We started from a helical minibinder of 76 residues, modelled with its second and third helices lying against a bacterial carrier domain-containing protein.

The target sequence: MQSKAIIGKYLEDTFLFDFDDTITADTDLFKAGVIDSFGYVRMMKFLEQQFGVEISAEDILTNILVSLTSIDEFVATKIAAVSA

The starting binder: MTIAEKLDLAFENGDPRGAAALLIEYIADFRAAGGHSDAERADALDVIAIYTDKLREALERDEKAERFYKLHGLHN

Nothing here was measured; every structure and outcome was computed. On helix 2, the binder's A20 and I24 sat by the target's S37, while I27, F30 and R31 gathered around the target's L61. Helix 3 ran from that same leucine across the target's V41 and F38, with salt bridges along its edges. Each mutant was made from the best design so far, which I'll call the parent.

Our first mutant was L59→H + E60→R, and the calculation suggested poorer binding. On helix 3, L59 had rested against the target's F38, V41 and R42, while E60 grazed its K45. The mutant could not be placed reliably. A polar ring on a greasy patch and a positive charge near lysine were both plausible causes.

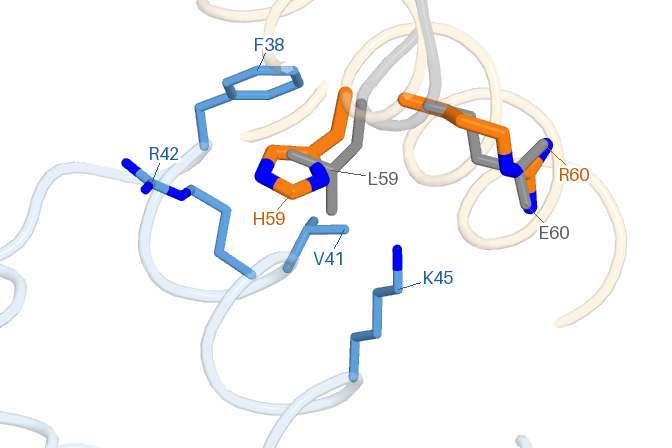
L59→H + E60→R by the target's F38, V41, R42 and K45, with old side chains gray, new ones orange and target residues blue. Each close-up shows one of several predicted models, with close polar atoms joined by dashes; the discussion ignores those that don't recur across predictions.

With A21→Q + I48→L, the predicted interaction was undermined. A21 on helix 2 had only brushed the target's S37, whereas I48 on helix 3 had nestled among its A57, I60 and L61. No dependable pose emerged. Glutamine may have been too large, or leucine the wrong shape.

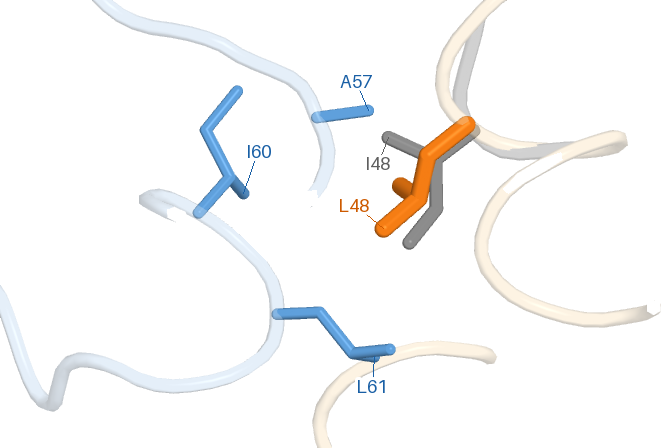
I48→L beside the target's A57, I60 and L61.

For A49→T, the call was that predicted binding stayed about flat. Both side chains only skimmed the target's A57 from helix 3, so threonine apparently found little to do. The parent stayed.

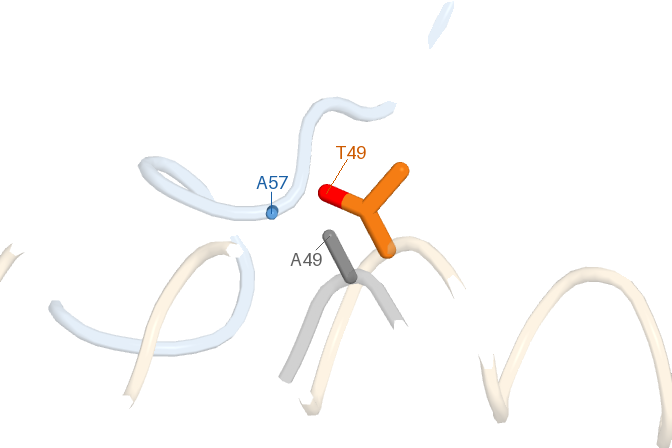
A49→T near the target's A57.

The I27→R mutant's engagement with the target likely faded. Isoleucine had leaned from helix 2 onto the target's L61 and I64, and with arginine the binder's placement became uncertain. Presumably a charged group suited those hydrocarbon neighbours poorly.

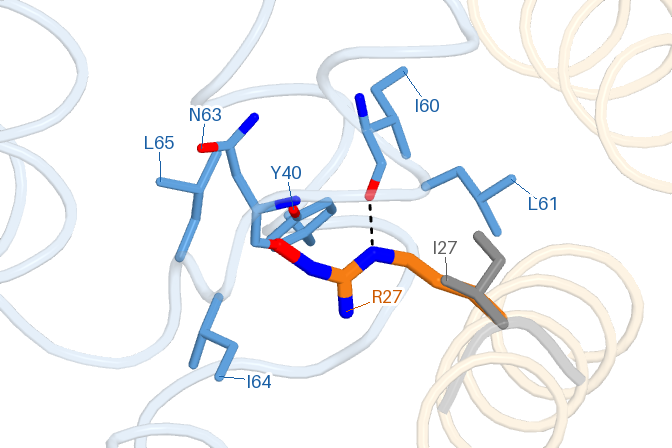
I27→R among the target's Y40, I60, L61 and I64.

Modelling R31→A suggested poorer binding. This helix 2 arginine had done two jobs, hydrogen bonding to the backbone of the target's L61 and T62 and lying against L61 and I64. The mutant gave no trustworthy pose, but a methyl group has neither that reach nor any hydrogen-bond donor.

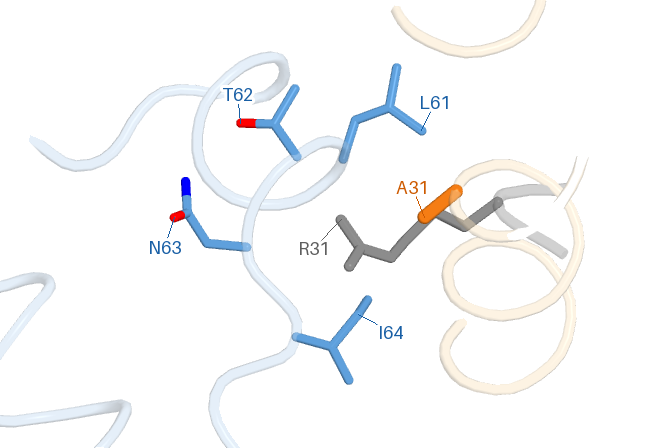
R31→A beside the target's L61, T62, N63 and I64.

Due to R31→I, the computed interaction was severely undermined. Isoleucine offered hydrophobic bulk, but its side chain could not replace arginine's bonds to the target backbone. With no settled pose, the contacts did not explain why the penalty was so large.

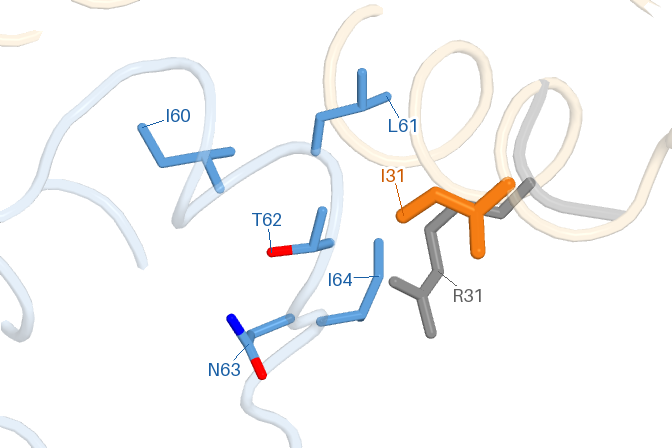
R31→I laid onto the parent's pose, with the target's I60 through I64.

The call for A21→S was essentially flat predicted binding. Serine, like alanine, just brushed the target's S37. Elsewhere the binder's I27 lost touch with the target's I64, at little apparent cost. The change was not kept.

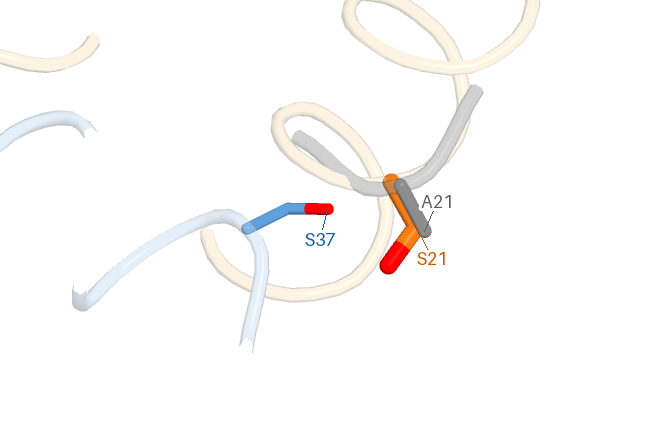
A21→S near the target's S37.

The F30→I mutant's engagement likely remained steady. Isoleucine met the target's L61 from helix 2 as phenylalanine had, suggesting that this contact did not need a ring. The binder's L59 also slipped off the target's V41, and the parent was retained.

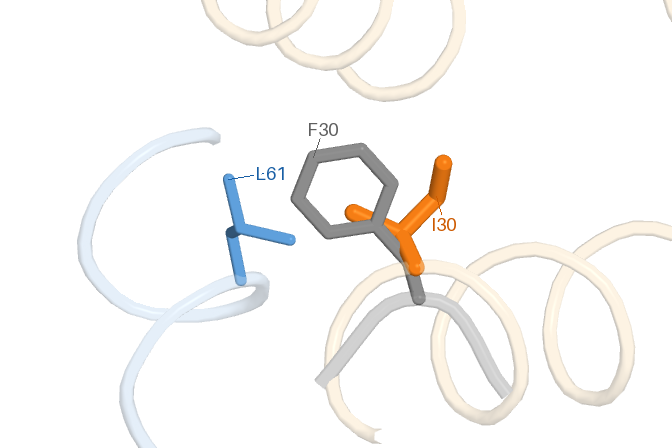
F30→I beside the target's L61.

Evaluating R41→M + L45→R suggested poorer binding. Early in helix 3, R41 had formed a salt bridge with the target's E58 and touched L61, while L45 covered the target's A57, E58 and L61. The new arrangement was uncertain. Removing the charge pair could have hurt, as could putting a charge where leucine had fitted.

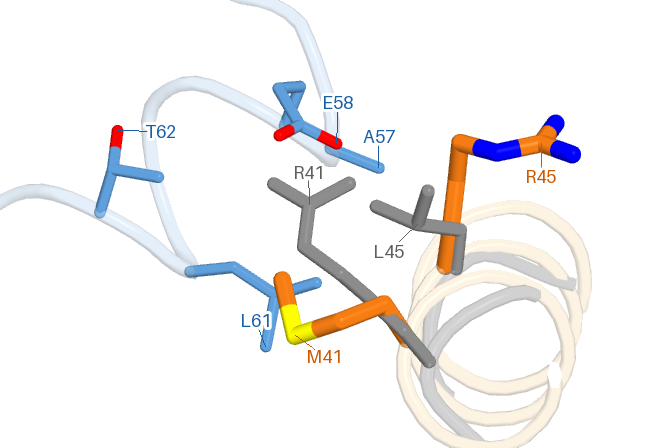
R41→M + L45→R with the target's A57, E58, L61 and T62.

With A58→K, the modelled interaction was largely undisturbed. Alanine on helix 3 had scarcely reached the target's F38, and lysine found no lasting partner. The binder's R17 no longer sat near the like charge of the target's R42, but no net benefit followed, and the change was dropped.

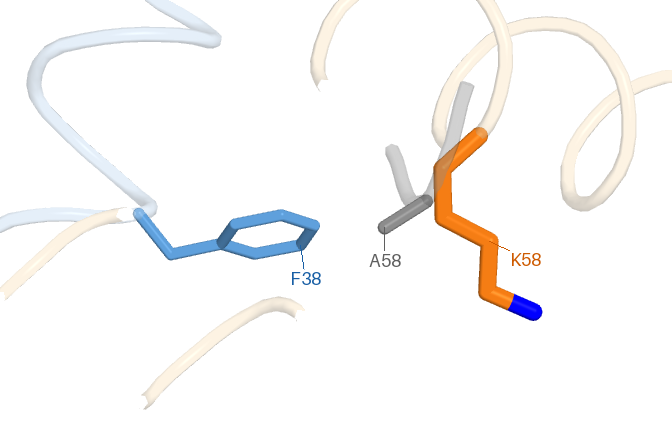
A58→K near the target's F38.

For L55→Y, the call was that predicted binding went down. Leucine had fitted from helix 3 against the target's F38 and V41. The mutant had no convincing pose, so I can only infer that tyrosine was too bulky or too polar for that spot.

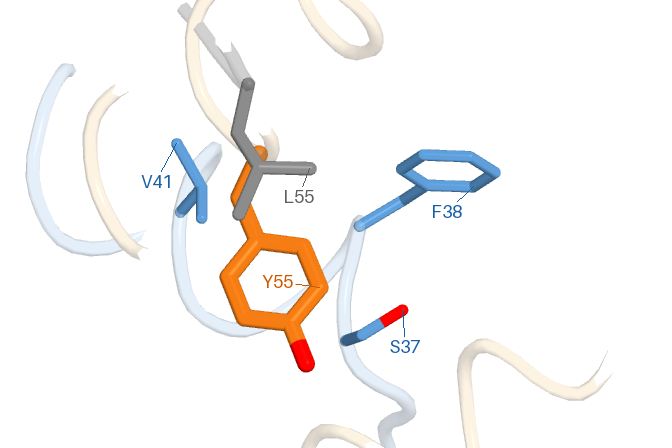
L55→Y with the target's S37, F38 and V41.

The R31→K + I48→M mutant's engagement likely faded sharply, and its position on the target was unresolved. Lysine kept the charge but lacked the broad, forked head with which arginine had bonded to the target backbone. Methionine put a flexible chain where a branched one had met the target's A57, I60 and L61. Either change, or both, could have been responsible.

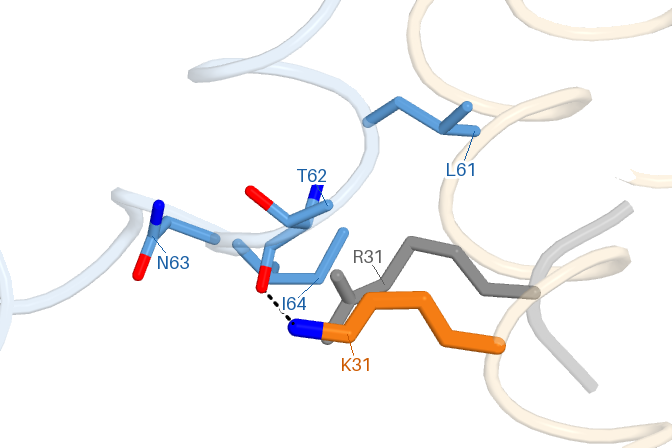
R31→K beside the target's L61, T62, N63 and I64.

Modelling R56→Y suggested better binding. Arginine on helix 3 had made a salt bridge with the target's E48, whereas tyrosine lay against its V41 and K45. A ring can cover both a valine and the hydrocarbon stem of a lysine, and that apparently outweighed the lost bridge. It did so even though the binder's I27 left the target's I64 and its E63 let go of the target's K45. This mutant became the parent.

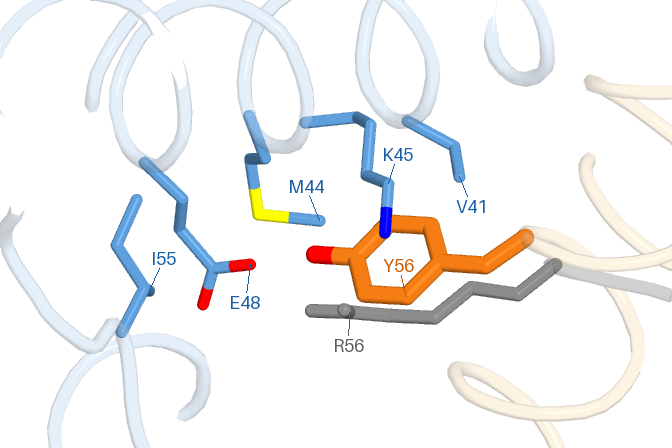
R56→Y among the target's V41, M44, K45 and E48.

Due to R31→Y, the predicted interaction was undermined. In the new parent, arginine bonded to the backbone of the target's I60 and L61 and rested on L61 and I64. Tyrosine touched the target's T62 and I64 without those bonds, and a fresh contact between the binder's A44 and the target's L61 did not make up the difference. This again pointed to the backbone bonds, and R31 stayed.

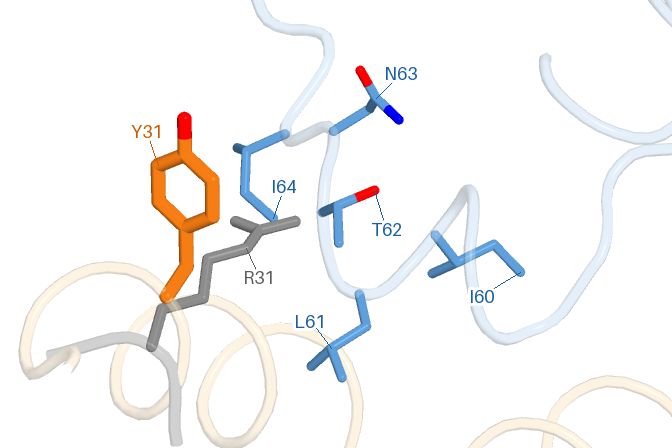
R31→Y with the target's I60 through I64.

The call for D53→K + D62→E, both on helix 3, was that predicted binding went up. Position 53 had no stable target contact before or after. At 62, aspartate's salt bridge to the target's R42 gave way to glutamate lying against its F38, perhaps helped by the extra methylene. The binder's I24 also reached the target's F30, and its E63 regained the bridge to the target's K45. Neither change could be credited alone, and both were carried forward.

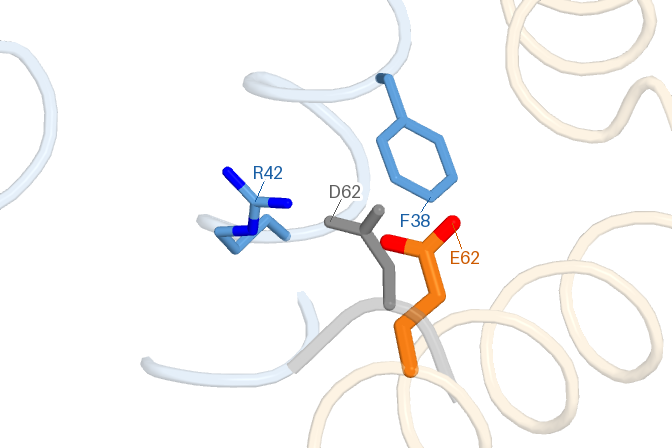
D62→E by the target's F38 and R42.

The L59→V mutant's engagement likely intensified. Valine gave up leucine's contact with the target's V41 but kept F38, R42 and K45. Around it, the binder's A58 settled onto F38, its E63 and E66 formed salt bridges with R42, and its R17 was no longer close to that arginine. A smaller, still hydrophobic side chain may have let this end of helix 3 seat more closely. The change was kept.

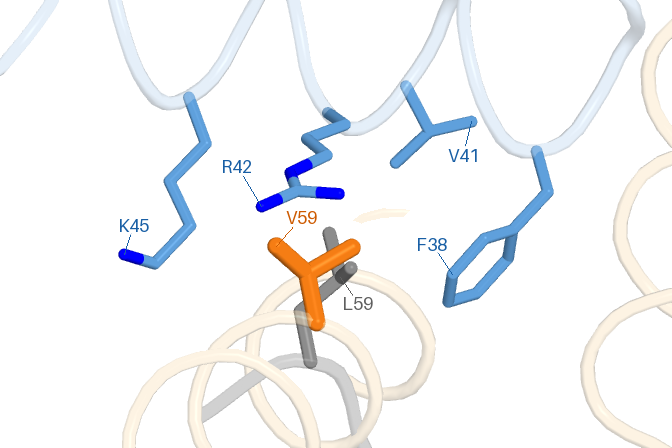
L59→V with the target's F38, V41, R42 and K45.

That left D53→K + R56→Y + L59→V + D62→E as the best design overall, with a confidently modelled interface and far better predicted binding than the start.

Its sequence: MTIAEKLDLAFENGDPRGAAALLIEYIADFRAAGGHSDAERADALDVIAIYTKKLYEAVEREEKAERFYKLHGLHN

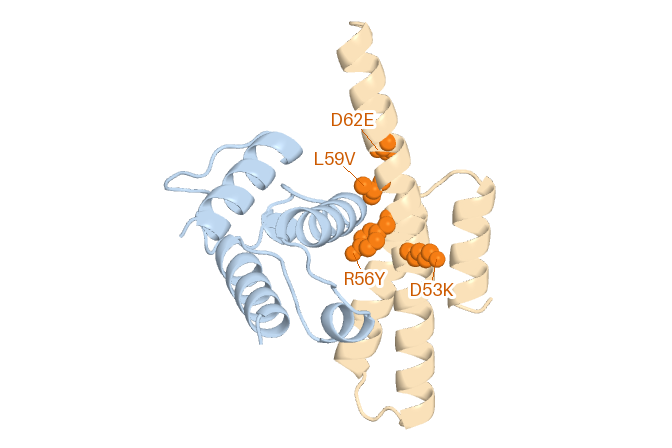
The whole final complex, with the target pale blue, the binder pale orange and the side chains that differ from the start as orange spheres.

So what did this target want? Around its I60, L61 and I64, the predictions favored hydrophobic binder side chains at 27, 30, 45 and 48, with R41 pairing with the target's E58, although 41, 45 and 48 were only changed alongside something else. At binder position 31 they favored arginine reaching the target backbone, and every mutant that replaced it fared worse.

Around the target's F38, V41, R42 and K45, they favored a binder with leucine at 55, tyrosine at 56 and a compact valine at 59. Glutamates at 60, 63 and 66 met the target's positive charges, and K53 and E62 were favored as a pair. The single changes at the marginal positions 21, 49 and 58 made little difference. What the predictions advised against was a charge at 27, a bulky polar ring at 55, and giving up the arginine at 31.